# Side-chain swaps in a nanobody against proline dehydrogenase

The target is proline dehydrogenase from an unclassified Streptomyces, possibly just one domain of it: MNLTTTAAICSSTGVLAAAVVTLRHNRRVFAWNRRNRLTDDAAKDLDDVDRYLKDVHELLCRFAQKPSTAADLGPLRTLRHVIEGYAGRPGVLRTELQDIVARCDAYLGTALKSPVSGPRSDLMVAAMEQEQARTRLAASVSGAQQRVRTLRRP

The starting nanobody, numbered sequentially like the target: QVQLQESGGGLVQPGGSLRLSCAASGRTSGSYFMGWFRQAPGKGREFVASIRWSDGSTDYTDSVKGRFTISRDNAKNTMYLQMNNLKPEDTATYYCARAELFLFSQNPEYVDHWGQGTQVTVSS

Folding the sequences together gives this model.
């Protein structure tokens, strides 16, 4: 046992401890900076988007339970336009909100084209297409909601 | 048809407390908002507080944060507003309100059902 070997061991341990402390400090500063990068306007926009995404989610749950009429789709059409407005603003959710708008349009299109009467096979195909569009829209909403939760974590 | 009935209003001194209740009857789905608006004489109805019935999440106007608490009892289909540390500027008629979505919940023009109102007066 000699001082050079002891000094090398202590130096390596101290370097690892300093690295852990530095990484922990940098993680705290990064979390603080990410929280503070959201301006008051951007934080309010994120809160509003979160609430509108919950509205879309709740509408889609209702539509899953029974066939929707064109009149039932008015609130979704309004939400689609509101979300499109947020997609045009600077922010980290532009791609997600643009996808939601496109999938809202696809879903709304299936409802406007759905026959109210006719051969059973035509009604079943229309219902399948509408349900597929609803499911794709629901997945996009869920993904955006997850992004919002990640961005709002302290 | 949803019907809303408020109760619990009254006269109270500044710093006092009141608890408003709103019982809802009729068809209720699990996904809607209930809330409180208030109207002072000569003014429009202003948003006070709301609660999303499905998850209990709440929103408040800035002037009541920390003093008012909105809550629900699912079994009784009843919403409450606990108003603490009341101030003269809280004097108004308080209206129970229902809206289908957050989109509609804070603008009185888009509320779909109103109660009859209950008077709250804060005066020494």
């Amino acid at each position: 046992m000699n001082l050079t070997t002891t000094a090398a061991i202590c130096s390596s341990t101290g370097v690892l401890a300093a690295a852990v402390v530095t990484l922990r400090h940098n993680r705290r500063v990064f979390a603080w900076n990410r929280r503070n990068r959201l301006t008051d306007d951007a934080a309010k926009d994120l809160d509003d988007v979160d609430r509108y995404l919950k509205d879309v989610h709740e509408l889609l749950c209702r539509f899953a339970q029974k066939p929707s009429t064109a009149a039932d789709l008015g609130p979704l059409r309004t939400l689609r336009h509101v979300i499109e407005g947020y997609a045009g603003r600077p922010g980290v959710l532009r791609t997600e909100l643009q996808d939601i708008v496109a999938r809202c349009d696809a879903y709304l299109g299936t409802a406007l084209k759905s026959p109210v009467s006719g051969p059973r096979s035509d009604l079943m195909v229309a219902a399948m297409e509408q349900e597929q569009a609803r499911t794709r829209l629901a997945a996009s909403v869920s993904g955006a909601q997850q992004r919002v939760r990640t961005l709002r974590r302290p | 048809q949803v019907q809303l009935q408020e109760s619990g209003g009254g006269l109270v001194q500044p710093g006092g407390s009141l608890r408003l209740s709103c019982a809802a009857s009729g068809r209720t789905s699990g996904s809607y908002f209930m809330g409180w608006f208030r109207q002072a004489p000569g003014k429009g109805r202003e948003f006070v507080a709301s609660i999303r019935w499905s998850d209990g999440s709440t929103d408040y106007t800035d002037s009541v944060k920390g003093r008012f608490t909105i809550s629900r009892d699912n079994a009784k289909n009843t919403m409450y507003l606990q108003m603490n540390n009341l101030k003269p500027e809280d004097t108004a008629t308080y209206y129970c309100a229902r809206a289908e979505l957050f989109l509609f919940s804070q603008n009185p023009e888009y509320v779909d059902h109103w109660g009859q109102g209950t008077q709250v007066t804060v005066s020494s």

Every structure and binding effect described here is a computed prediction, and none has been measured.

## CDR1 and CDR2

The first mutant is S29F/S57Q. The binder's S29, in CDR1, makes no stable contact, while S57, in CDR2, only grazes target K54. Is this mutant predicted to bind better than the starting design?

Result: Yes, predicted binding improves, and it becomes the current lead. F29 still has no steady partner, but Q57 rests against target R51, plausibly thanks to its longer reach. Binder R52 and S54 lose their polar links to target E58. With both swaps made together, neither can yet take the credit.

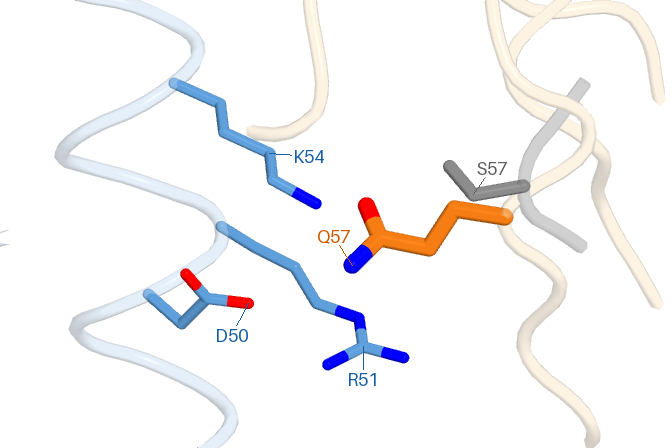
S57Q beside target D50, R51 and K54, with the old side chain in gray, the new one in orange and target residues in blue. The close-ups each come from a single predicted structure, whose polar contacts are dashed; the text follows the consensus of the predictions, so the two can differ.

S31Y replaces a CDR1 serine whose backbone hydrogen-bonds to target R62. Is the mutant expected to hold on as well as the current lead?

Result: Yes, and even better in the prediction, so Y31 is carried forward. It keeps that bond, lies against target K54 and E58, and hydrogen-bonds to the side chain and backbone of target D55. Its broad ring and hydroxyl tip probably outweigh the costs: the binder's own D55 loses a salt bridge to target K54, and binder R27 now sits near the similarly positive target R62.

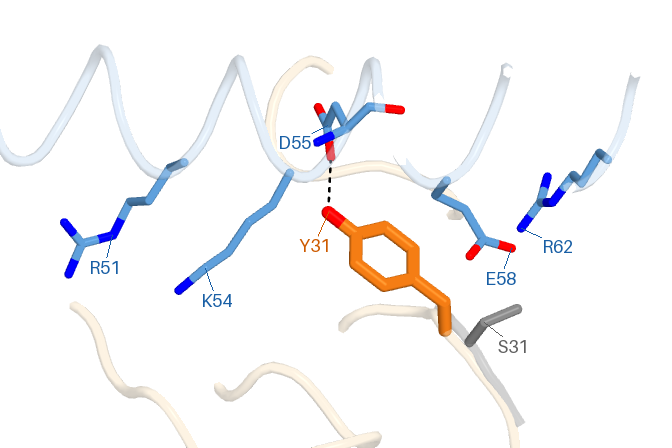
S31Y with target K54, D55, E58 and R62.

Q57S restores the original serine where the binder's glutamine leans on target R51. Is this mutant predicted to be the better binder?

Result: No, it is predicted to be far worse, and Q57 stays. Serine merely brushes target K54. Binder R52 gains polar contacts, but Y31 loses its hydrogen bonds to target D55. Glutamine therefore matters on its own in this design, perhaps by steadying the pose that Y31 needs.

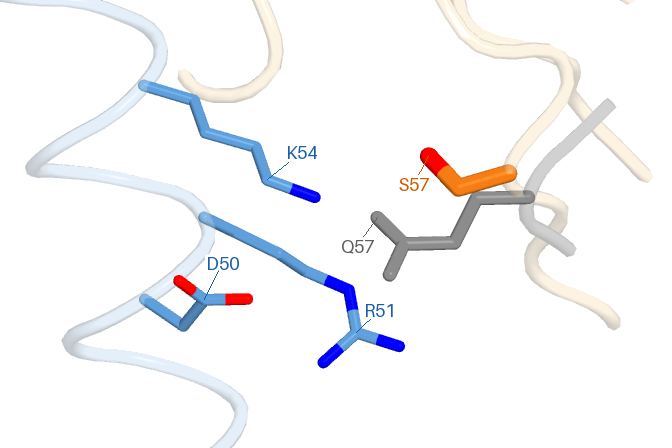
Q57S near target D50, R51 and K54.

Y31L puts leucine in place of the binder tyrosine that touches target K54, D55, E58 and R62. Does predicted binding improve over the current lead?

Result: No, it declines sharply. No reliable binding arrangement emerges, so there are no new contacts to inspect. Leucine's side chain cannot hydrogen-bond, which may suit this charged patch poorly.

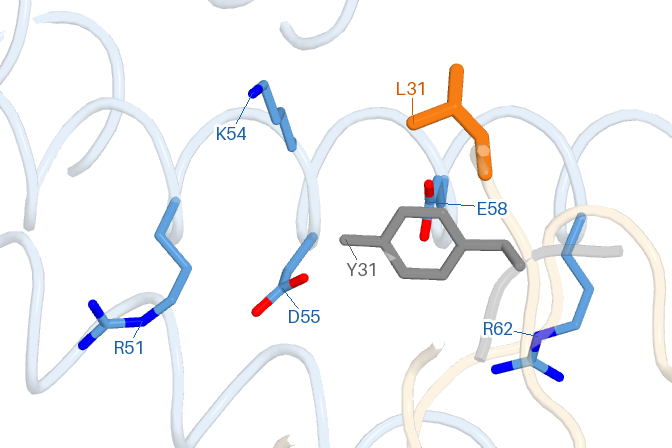
Y31L with target K54, D55, E58 and R62.

Y31D trades the same ring, and its hydrogen bonds to target D55, for a short acid. Does the modelled grip hold up?

Result: No, it is predicted to hold on less well. D31 makes only a backbone hydrogen bond to target E58, and the return of the salt bridge from binder D55 to target K54 does not compensate. Aspartate probably lacks the reach, and it brings negative charge to an already acidic spot.

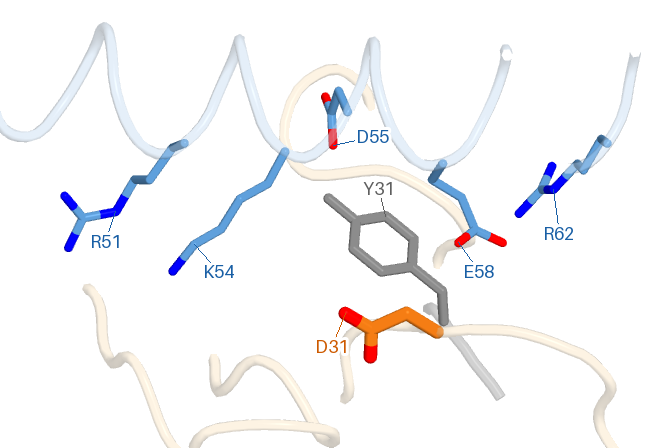
D31 in place of Y31, near target K54, D55 and E58.

## The hydrophobic stretch of CDR3

F102Y adds a hydroxyl to the binder ring that nestles against target R51 and Y52. The residue's backbone also hydrogen-bonds to target D55. Is the mutant the better binder in the prediction?

Result: Yes, it is predicted to be better and becomes the current lead, joining F29, Y31 and Q57. Y102 has the same partners as phenylalanine, so the contacts do not explain the gain. A more polar ring may simply be more comfortable beside arginine.

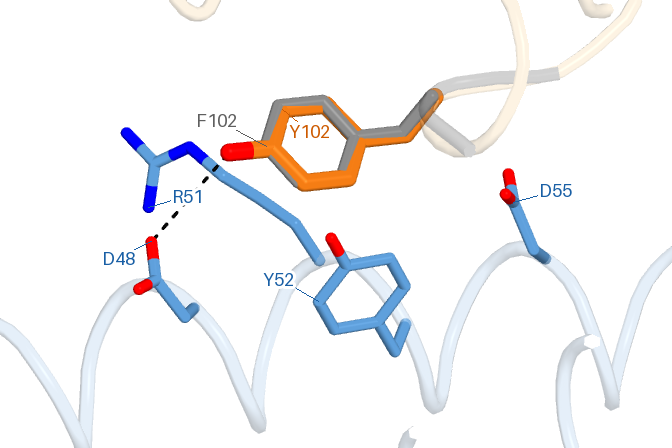
F102Y among target D48, R51, Y52 and D55.

L103W enlarges the binder leucine that sits against target Y52, T78 and L79, with its backbone bonded to target D55. Does computed binding improve?

Result: No, it falls steeply, and the nanobody finds no convincing placement. This largely hydrophobic patch may have too little room for tryptophan's rigid double ring.

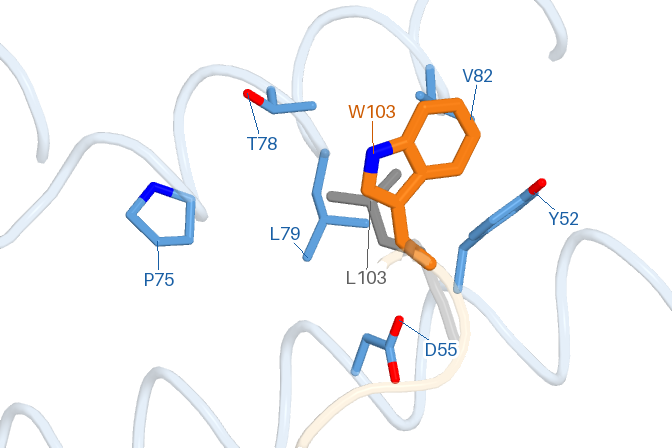
L103W with target Y52, D55, T78 and L79.

## CDR1 at the charged helix face

Y31H offers a smaller, polar ring where the binder's tyrosine spans target K54 and E58 and bonds to target D55. Is it expected to hold on as well as the current lead?

Result: No, the predicted hold is weaker. H31 touches target E58 and makes a backbone hydrogen bond to R62, while binder Q57 gains a bond to target D50. Histidine seems too short to reach target D55, suggesting that a ring alone is insufficient.

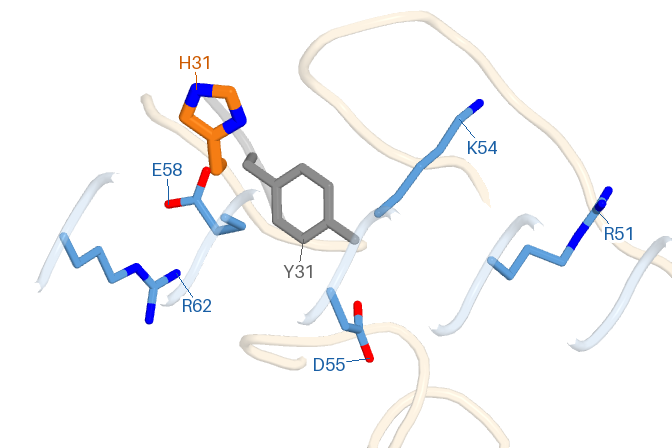
Y31H near target K54, D55, E58 and R62.

Y31R places a positive charge where the binder's tyrosine meets acidic target D55 and E58, along with K54. Is this predicted to make a better binder?

Result: No, the prediction is far worse. R31 lies along target E58 and forms a salt bridge with it, but loses the contacts with target K54 and D55. An attractive charge pair apparently cannot replace tyrosine's fit.

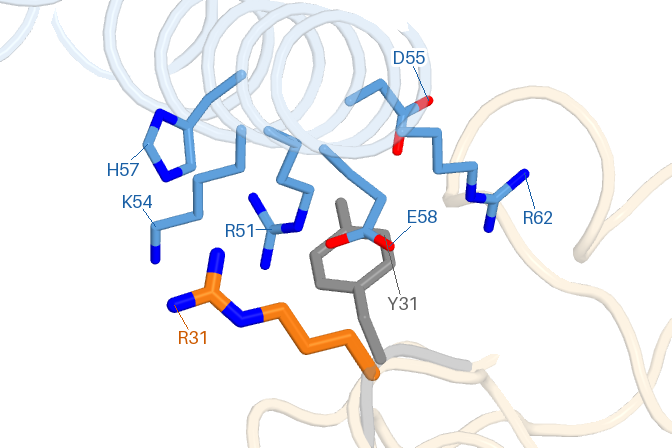
Y31R with target K54, D55, E58 and R62.

## CDR1 and the start of CDR3

Y31I/L101M changes both loops. Binder Y31 engages target K54, D55 and E58, while L101 rests on target D55 and L59. Does the pair improve predicted binding?

Result: No, it drops a long way. I31 has no lasting contact, whereas M101 keeps leucine's partners and extends to target P75 and L79. Losing tyrosine is the likely problem, given the other swaps at 31, but methionine's own effect cannot be separated out.

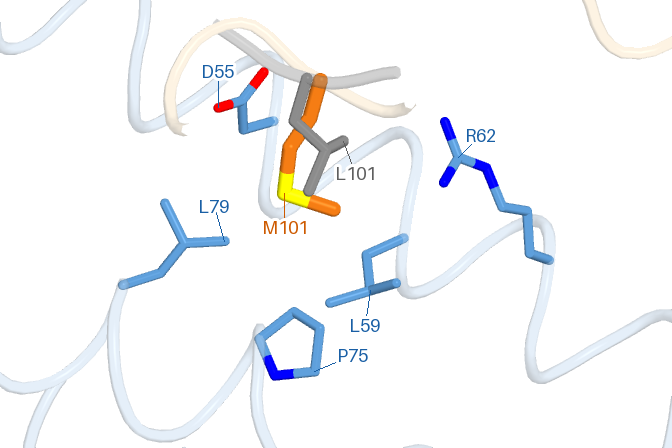
L101M with target D55, L59, P75 and L79.

E100D shortens the binder glutamate that forms a salt bridge with target R62. Is the mutant expected to hold on just as well?

Result: No, its predicted hold is much weaker, with no dependable pose. The charge is unchanged, so aspartate may fall short of the arginine or alter the shape of CDR3.

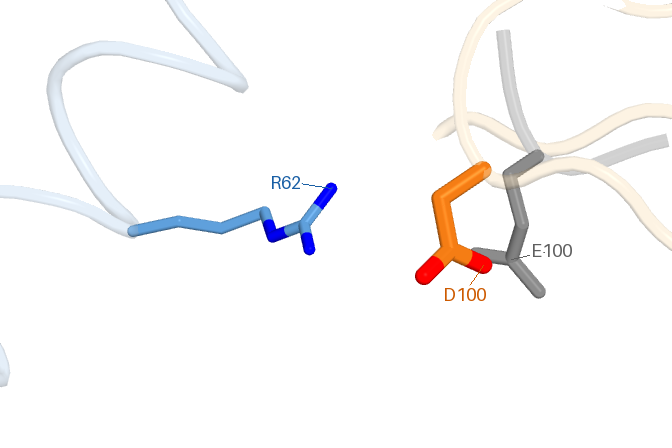
E100D beside target R62.

Y31Q substitutes a flexible, neutral amide for the binder ring that covers target K54 and E58 and bonds to target D55. Is it predicted to be the better binder?

Result: No, it is predicted to be worse. Q31 contacts only target E58. Glutamine can hydrogen-bond but makes no such bond to the target here, so tyrosine's rigid placement of its polar tip probably matters.

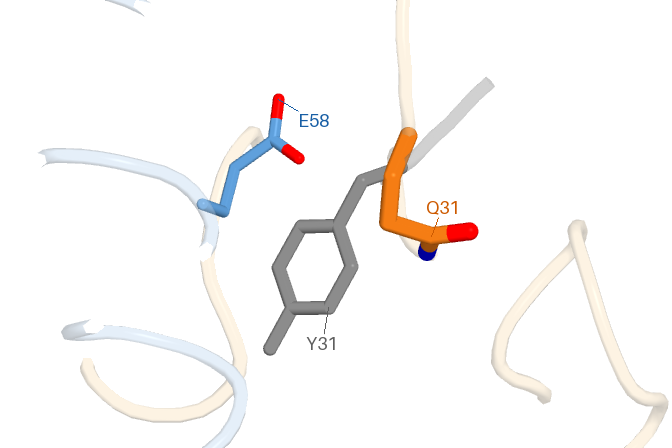
Y31Q beside target E58, with the old binder laid onto the new pose.

Y31E puts a longer acid at that binder position, where tyrosine engages target K54, D55 and E58. Does modelled binding improve on the current lead?

Result: No, it declines markedly. E31 presses against target E58 and makes a backbone hydrogen bond to R62, but loses target K54 and D55. Repulsion from the target's acids may add to the cost of losing the ring, though arginine's showing suggests charge is only part of the story.

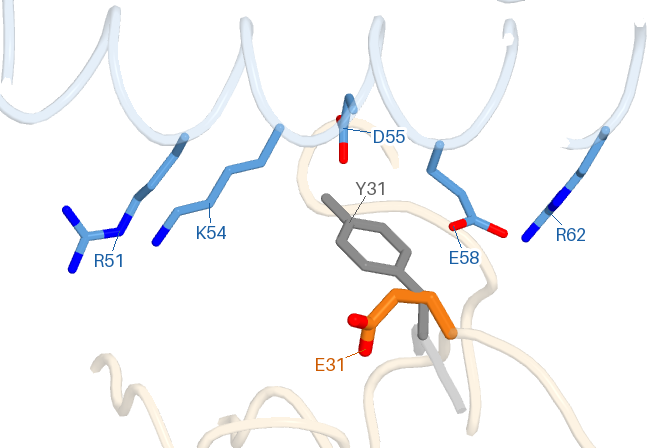
Y31E among target K54, D55, E58 and R62.

## CDR2 beside target K54

R52N removes the charge from a binder arginine that lies against target K54, positive against positive. Is the mutant expected to hold on as well as the current lead?

Result: Yes, predicted binding is about the same, and the lead keeps R52. N52 hardly reaches target K54, but binder D55 regains its salt bridge there, and Q57 hydrogen-bonds to target D50 and K54. Lost packing and better polar interactions may roughly cancel.

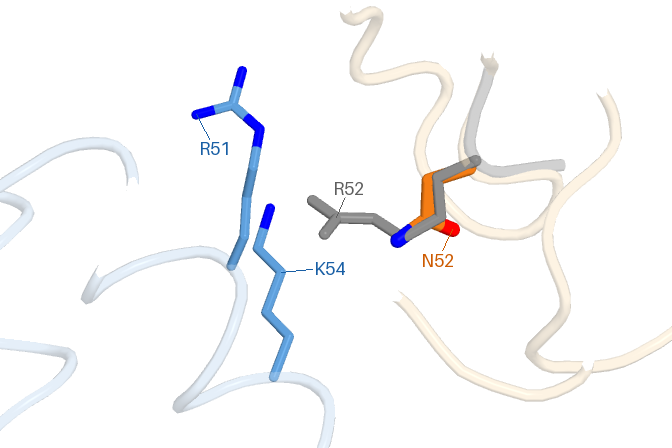
R52N near target R51 and K54.

## CDR3 around target Y52

Y102T replaces the binder ring that lies on target R51 and Y52, at a position whose backbone bonds to target D55. Is this mutant predicted to bind better?

Result: No, it is predicted to be far worse, and no trustworthy complex emerges. Threonine retains a hydroxyl but lacks the flat surface that phenylalanine and tyrosine share, which points to the ring as the key feature.

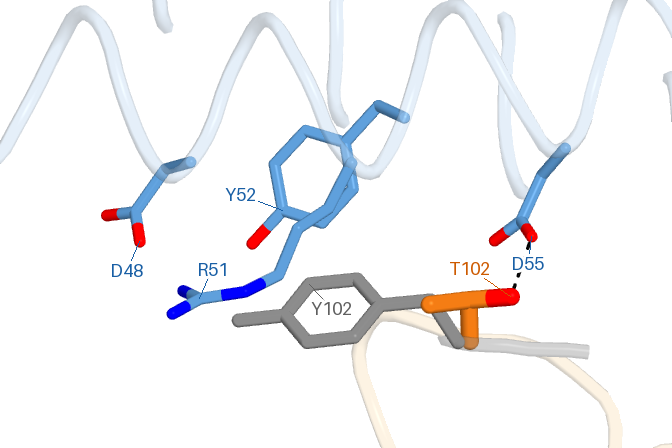
Y102T with target D48, R51, Y52 and D55.

L103F/F104S moves an aromatic ring one place along CDR3. Binder L103 contacts target Y52, T78 and L79 and bonds through its backbone to target D55, while F104 covers target P75. Does predicted binding improve?

Result: No, it suffers badly, and the pose is too uncertain to read. Phenylalanine may crowd position 103, as tryptophan seemed to, and serine may leave P75 uncovered. Either swap could be responsible.

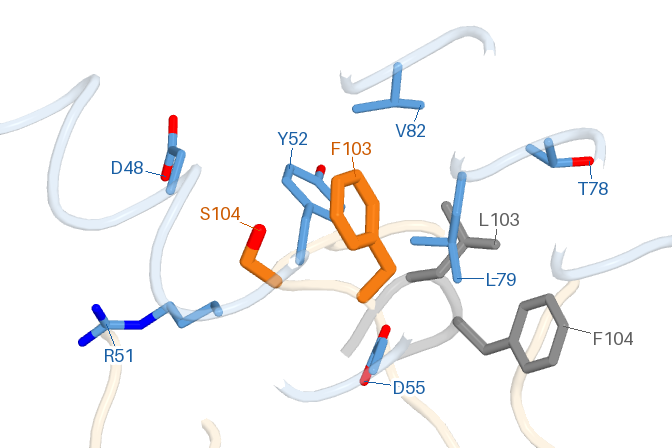
L103F/F104S near target Y52, D55, T78 and L79, with the mutant laid onto the earlier design's pose.

## What this target wants

The best design overall carries S29F/S31Y/S57Q/F102Y. It is predicted to bind far better than the starting nanobody, with a confidently modelled interface.

Its sequence: QVQLQESGGGLVQPGGSLRLSCAASGRTFGYYFMGWFRQAPGKGREFVASIRWSDGQTDYTDSVKGRFTISRDNAKNTMYLQMNNLKPEDTATYYCARAELYLFSQNPEYVDHWGQGTQVTVSS

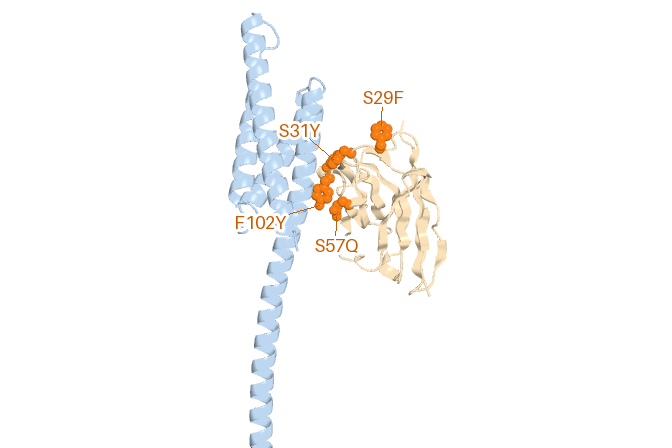
The whole final complex, with the target in pale blue, the binder in pale orange and side chains that differ from the start as orange spheres.

On the target's charged helix face, the predictions favor tyrosine at binder position 31, lying across target K54 and E58 and hydrogen-bonding to target D55. They also favor glutamine over serine at 57, against target R51, and glutamate over aspartate at 100, paired with target R62. Binder D59 forms a salt bridge with target R51, though it is never varied.

In CDR3, the predictions favor an aromatic ring at 102, preferably tyrosine, against target R51 and Y52. They favor leucine at 103, against target Y52, T78 and L79. The backbones of both binder residues bond to target D55. Flanking L101 and F104 cover target L59 and P75, but neither is changed alone. Position 52 accepts arginine or asparagine, and F29 has no demonstrated role.

The predictions argue against replacing Y31 with aliphatic, charged or smaller polar side chains, shortening 57 or 100, removing the ring at 102, or putting a bulky ring at 103. At this site, shape and reach appear to count for more than matching charges alone.